The starting design was an antibody Fv set against a phage-associated protein from Pseudomonadota, possibly just one domain of it. Nothing was tested at the bench: the structures and all effects on binding are a model's predictions.

Target sequence: MMKPSESLRAAGRPIAYYPKLAKPLGGVNAAILFGHFFYWNDKTQYESGIYRTAEEIEIETGLSVQEQRTARAKLRERGVLIETEKRIEHRIYYKLNLDALMI

Starting Fv: VH: EVQLQESGPSLVKPSQTLSLTCSVTGDSITDVDWNWIRKFPGNKLEYMGYINYAGDSSYNPSLKSRISITRDTSKNQYYLQLNSVTTEDTATYYCARSNYEGQMAYWGQGTTLTVSS VL: DVLMTQTPLSLPVSLGDQASISCRSSQSLVDENGDNGLEWYLQKPGQSPKLLIYKASNRASGVPDRFSGSGSGTDFTLKISRVEAEDLGVYYCFQLLQRPDTFGAGTKLELK

Heavy-chain and light-chain residues carry the prefixes H: and L:, and target residues carry none. Numbering runs sequentially along each chain, without an antibody numbering scheme.

The Fv sat over a highly charged stretch of the target, from Glu83 to Ile92, and over the neighbouring helices. CDR-H2 reached Arg69 and Arg72 on one helix and rested against Thr53, Arg91 and Ile92, while CDR-H1 touched Glu55, Arg87 and His90. On the light-chain side, CDR-L1 and CDR-L2 gathered around Ile88, with CDR-L1 also meeting Lys86 and Glu89. CDR-L3 paired opposite charges with Glu85 and Arg87.

## Round 1: L:Leu29Phe

L:Leu29, in CDR-L1, had no steady contact with the target. With phenylalanine there, the design ranked far lower than the start, and no reliable pose emerged. This position often points inward and supports the loop, so the larger ring may have disturbed the neighbours that did reach the target.

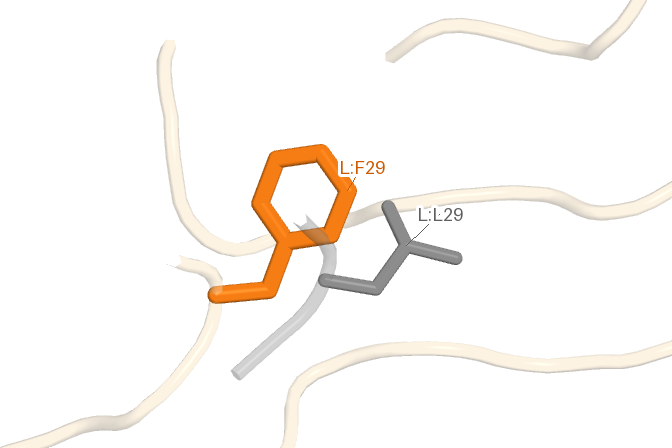
L:Leu29Phe, with no target residue near enough to draw; in the close-ups the old side chain is gray, the new one orange and target residues blue. The close-ups each come from a single predicted structure, whose polar contacts are dashed; the description keeps to bonds found in a majority of the models.

## Round 2: L:Arg99Leu

This change replaced a CDR-L3 arginine that formed a salt bridge with Glu85. The variant ranked far lower, and the model could not place it with confidence. Leucine offers a carboxylate neither charge nor hydrogen bonds, so in this version of the interface Glu85 may have been left short of partners.

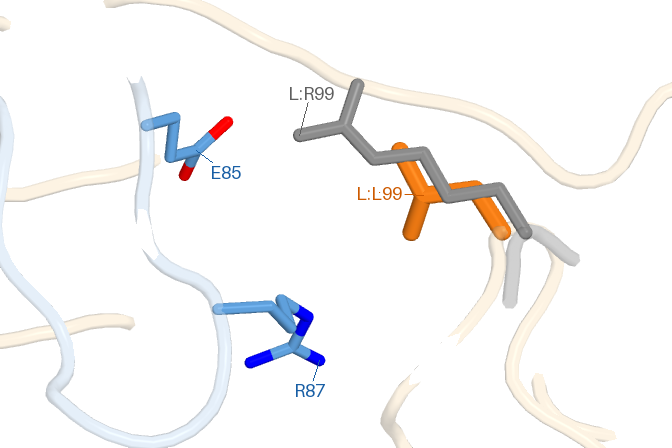
L:Arg99Leu beside Glu85 and Arg87, with the variant laid onto the earlier design's pose.

## Round 3: L:Asn36Ile

L:Asn36, in CDR-L1, only grazed Ile88. Isoleucine sent the design far down the ranking. The new side chain found no steady contact. Elsewhere, L:Leu96 gained packing against Ile88 and H:Tyr53 against Ala54, but H:Thr30 lost its hydrogen bond to Glu55 and H:Tyr53 left Arg91. These shifts hardly explain so large a drop; perhaps the asparagine helped to shape its loop.

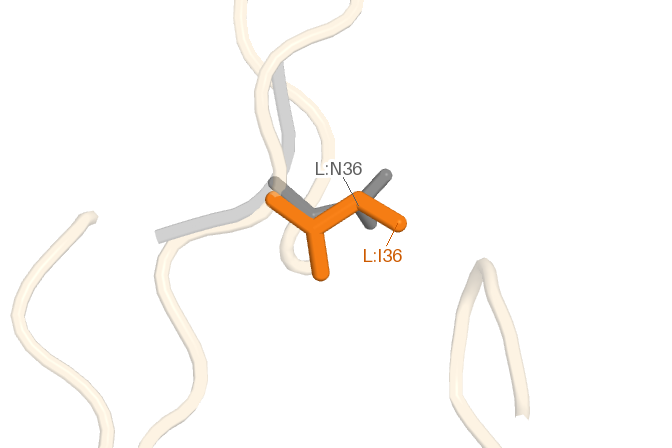
L:Asn36Ile, with no target residue close enough to be shown.

## Round 4: H:Asp33Ser

In CDR-H1, H:Asp33 made a salt bridge with Arg87 and a hydrogen bond to His90. The serine variant ranked far lower and had no dependable pose. Serine is short and uncharged, and it probably gave up the aspartate's interactions without reaching anything that could replace them.

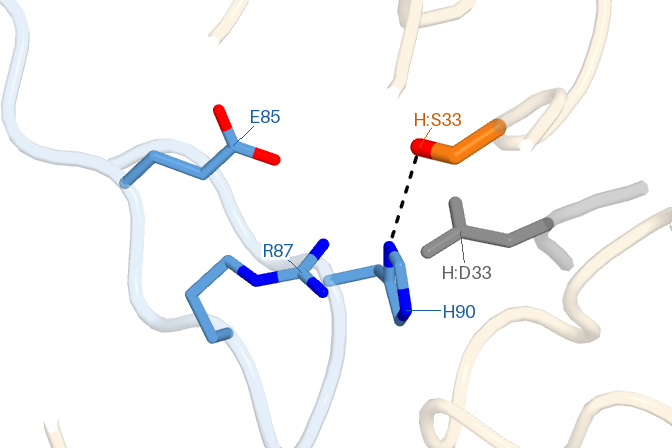
H:Asp33Ser with the target's Glu85, Arg87 and His90.

## Round 5: H:Gly55Tyr

H:Gly55, in CDR-H2, hydrogen-bonded to Arg69 through its backbone. Putting tyrosine there lowered the rank. The ring packed against Val65 and the bond to Arg69 survived, but H:Ala54 lost its backbone hydrogen bond to Arg72 and H:Tyr53 its packing against Arg91. Glycine allows turn shapes that other residues resist, so the added packing may have come at the price of the loop's fit.

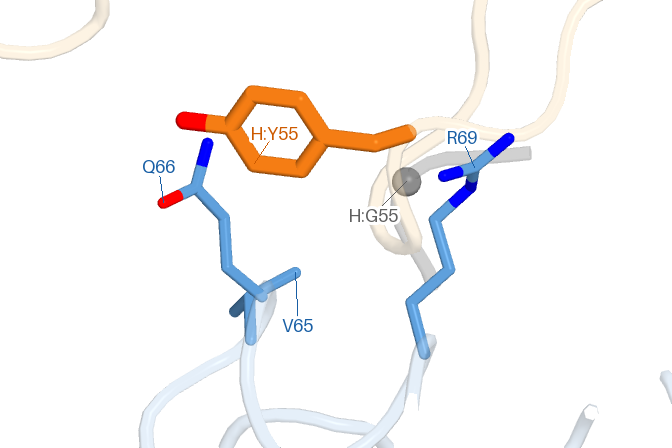
H:Gly55Tyr alongside Val65, Gln66 and Arg69.

## Round 6: H:Tyr53Met

H:Tyr53, also in CDR-H2, lay against Thr53, Arg91 and Ile92 and hydrogen-bonded to the backbone of Ile92. The methionine version ranked lower. It still packed against Thr53 and Arg91 and now reached Tyr51, but all contact with Ile92 was gone. A flexible chain with no hydroxyl seems a poor substitute for a ring that can both pack and bond to the target's strand.

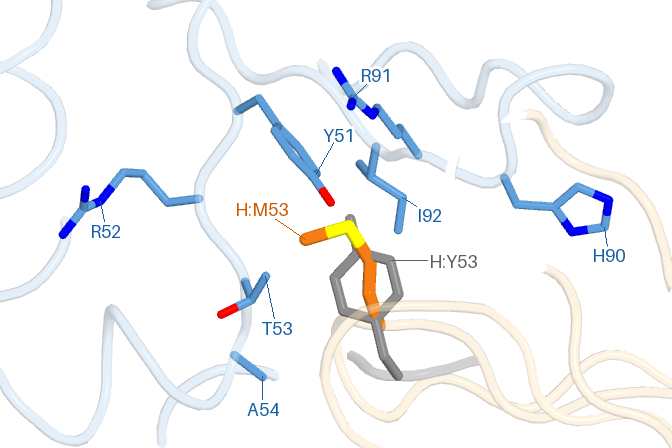
H:Tyr53Met among target residues including Tyr51, Thr53, Arg91 and Ile92.

## Round 7: L:Asn33Met

L:Asn33, in CDR-L1, formed a hydrogen bond with Glu89. With methionine the rank stayed about level, and the start remained the best design so far.

The pose shifted, however, and the methionine lay against Tyr46, Tyr51, Arg91 and Tyr93. H:Asp31 gained a salt bridge with Arg69, while H:Asn35 and H:Asn52 hydrogen-bonded to Arg87 and Glu85 respectively. In exchange, H:Thr30 let go of Glu55, and H:Tyr53 of Thr53 and Arg91. Methionine suits aromatic surroundings, but the gains and losses apparently cancelled.

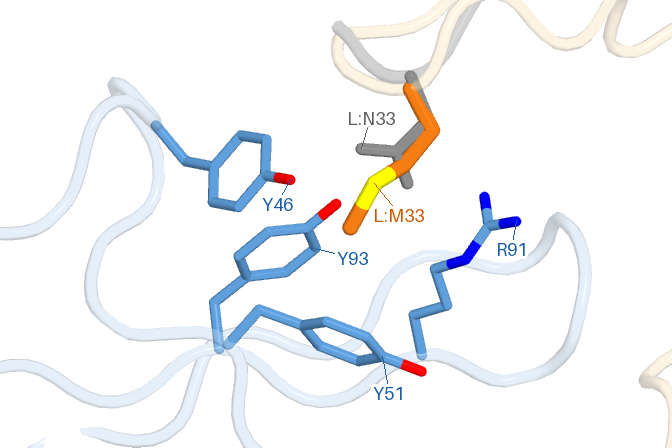
L:Asn33Met with Tyr46, Tyr51, Arg91 and Tyr93, the old binder laid onto the new pose.

## Round 8: L:Leu97Arg

L:Leu97, in CDR-L3, made only glancing contact with Ile88. Arginine ranked far lower, leaving the model unsure where the Fv belonged. A long, charged side chain is probably ill suited to a spot beside hydrophobic Ile88, with the positive Lys86 and Arg87 just along the chain.

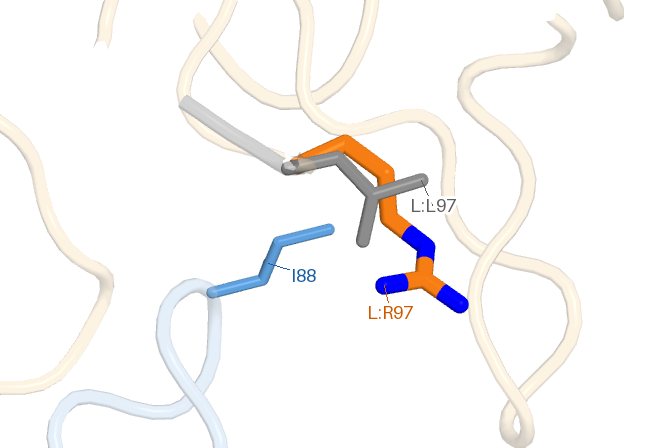
L:Leu97Arg near Ile88, with the variant superimposed on the earlier design's pose.

## Round 9: H:Asp56Ser

H:Asp56, in CDR-H2, formed salt bridges with Arg69 and Arg72, although it also sat near the like charge of Glu83. A far lower rank followed the change to serine, and no convincing pose remained. Pairing with the helix's arginines evidently mattered more than any relief from repulsion by Glu83.

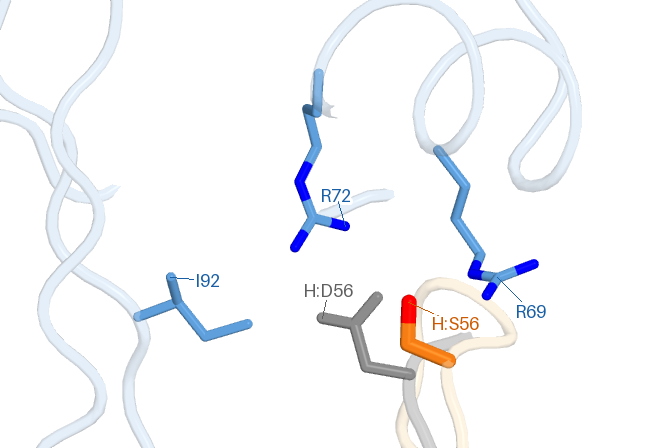
H:Asp56Ser with Arg69, Arg72 and Ile92, the variant placed on the earlier design's pose.

## Round 10: H:Tyr50Arg

At the base of CDR-H2, H:Tyr50 hydrogen-bonded to Glu85 and packed against Arg87. The arginine variant fell far below the start and could not be placed reliably. Although arginine could in principle pair with Glu85, it would also put a positive charge against Arg87. The neutral ring probably worked because it could accommodate both.

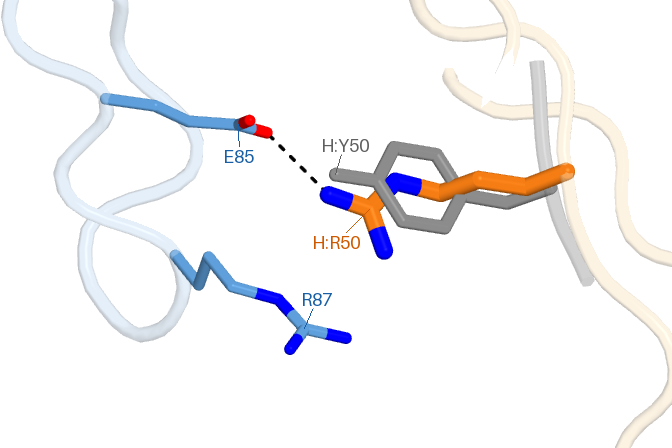
H:Tyr50Arg next to Glu85 and Arg87.

## Round 11: H:Asp33Tyr

This round returned to the CDR-H1 aspartate that paired with Arg87 and hydrogen-bonded to His90. With tyrosine the design ranked higher and became the best design so far.

The new side chain hydrogen-bonded to Glu85 and packed against His90. CDR-H3 also engaged: H:Ser98 packed against His90, and the backbone of H:Gly102 hydrogen-bonded to His90 and to the backbone of Ile88. Lost were the H:Thr30 bond to Glu55 and the packing of H:Tyr50 against Arg87 and of H:Tyr53 against Arg91. Taken with round 4, this suggests that the negative charge was dispensable, provided its replacement was large enough to make contacts of its own.

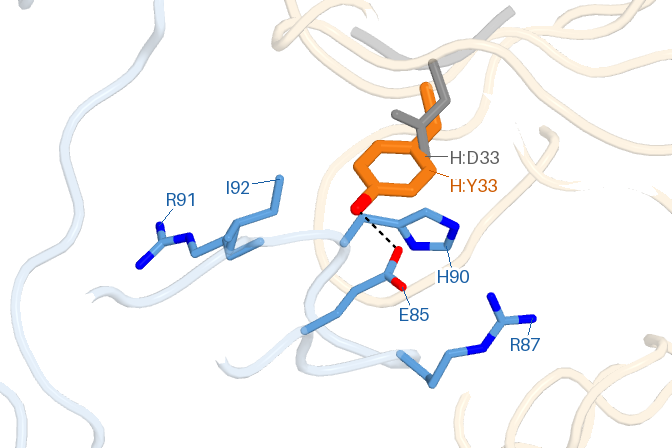
H:Asp33Tyr with Glu85, Arg87, His90, Arg91 and Ile92.

## Round 12: L:Arg99Leu

The change from round 2 was now made on the design carrying H:Tyr33. Here L:Arg99 formed its salt bridge with Glu85 and also packed against the like-charged Arg87. The rank scarcely moved, and the arginine was kept.

Leucine only brushed Arg87, while His90 exchanged its hydrogen bond with H:Gly102 for one with H:Ser98. A plausible reading is that H:Tyr33 now helped to satisfy Glu85, and that shedding the repulsion from Arg87 offset some of the loss. The cost of this change depended on the rest of the interface.

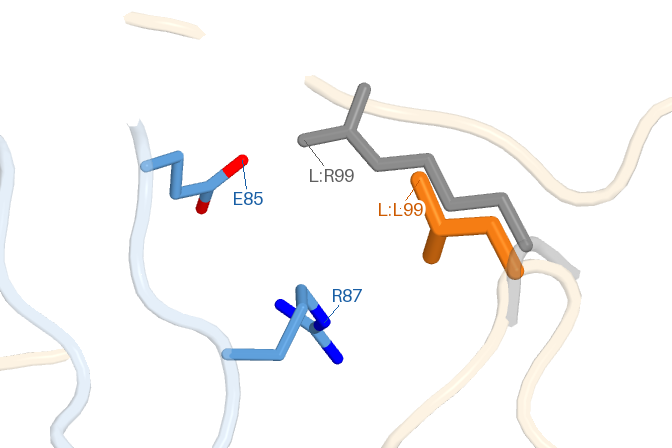
L:Arg99Leu shown with Glu85 and Arg87.

## Round 13: H:Gly102Thr

H:Gly102, in CDR-H3, used its backbone to hydrogen-bond to Ile88 and His90. Threonine ranked far higher, and the design carrying H:Asp33Tyr + H:Gly102Thr became the best design so far.

The threonine itself made no steady contact with the target. Elsewhere, H:Ser98 hydrogen-bonded to His90, H:Tyr50 again packed against Arg87 and H:Thr30 packed against Glu55, while L:Asn33 lost its bond to Glu89. The effect therefore looks indirect. A branched residue restricts the backbone far more than glycine does and may have settled CDR-H3 into a better shape, though the contacts alone cannot establish that.

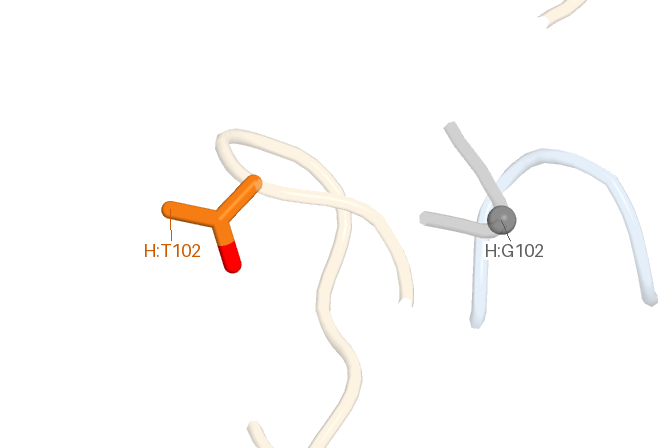
H:Gly102Thr, with the old binder laid onto the new pose and no target residue within drawing range.

## Round 14: H:Asn99Tyr

H:Asn99, in CDR-H3, lightly touched Glu89 and His90. The tyrosine variant ranked far below the best design so far. Its ring found no steady partner on the target, although H:Gln103 gained a hydrogen bond to His90. The contacts do not account for the drop; the extra bulk may have upset the loop's conformation.

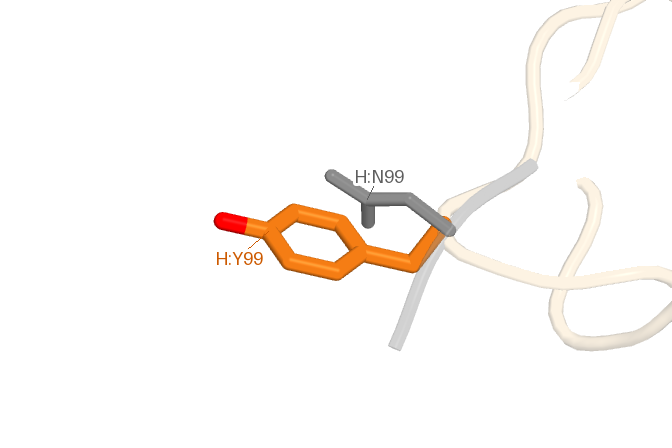
H:Asn99Tyr, with the old binder overlaid on the new pose and no target residue near enough to appear.

## Round 15: H:Thr30Asn

H:Thr30, in CDR-H1, hydrogen-bonded to Glu55 and packed against it. Asparagine left the rank essentially unchanged, so the threonine stayed. The new residue made the same contacts, which suggests that either small polar side chain could serve Glu55.

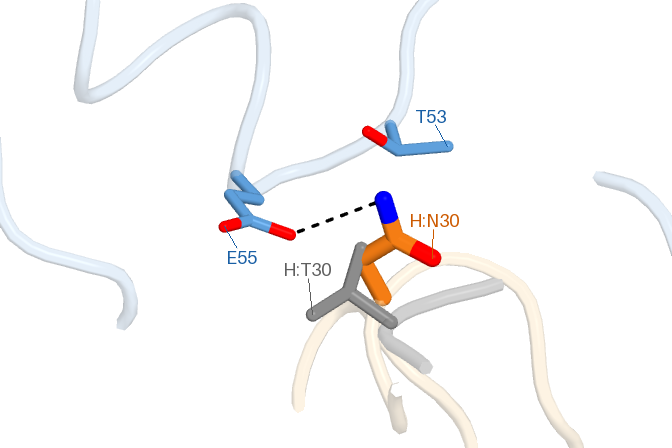
H:Thr30Asn beside Thr53 and Glu55.

## The final design and what the target wants

The best design overall came from round 13 and carried H:Asp33Tyr + H:Gly102Thr. It ranked far higher than the start, and its interface was predicted with confidence.

Final Fv: VH: EVQLQESGPSLVKPSQTLSLTCSVTGDSITDVYWNWIRKFPGNKLEYMGYINYAGDSSYNPSLKSRISITRDTSKNQYYLQLNSVTTEDTATYYCARSNYETQMAYWGQGTTLTVSS VL: DVLMTQTPLSLPVSLGDQASISCRSSQSLVDENGDNGLEWYLQKPGQSPKLLIYKASNRASGVPDRFSGSGSGTDFTLKISRVEAEDLGVYYCFQLLQRPDTFGAGTKLELK

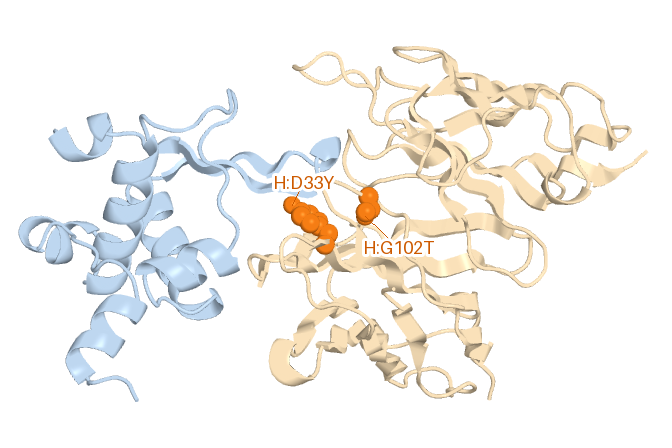
The whole final complex, with the target in pale blue, the binder in pale orange and the side chains that differ from the start as orange spheres.

The predictions favor tyrosines at the core of this interface, where they both pack and hydrogen-bond: H:Tyr33 between Glu85 and His90, H:Tyr50 between Glu85 and Arg87, and H:Tyr53 against Thr53 and Ile92. They also favor an acidic residue at H:56 facing Arg69 and Arg72, with glycine at H:55 in the adjoining turn. In CDR-H3, threonine was preferred to glycine at H:102, apparently for the loop's sake. Either threonine or asparagine suited H:30, and L:Arg99 became replaceable once H:Tyr33 was present.

Other contacts in the final model were never tested by changing the residue that made them. These included the salt bridges of L:Glu32 with Lys86 and L:Asp101 with Arg87, the packing of L:Asp31, L:Lys55 and L:Leu96 around Ile88, and the contacts of H:Asn52 with Glu85, H:Ser98 with His90 and H:Tyr100 with Glu89 and Arg91.

The predictions argue against trimming H:33 or H:56 to serine, and against introducing arginine at H:50 or L:97, near Arg87 and Ile88. They also discourage bulkier or more hydrophobic replacements at L:Leu29, L:Asn36 and H:Asn99, where residues that had little or no contact with the target proved very costly to change.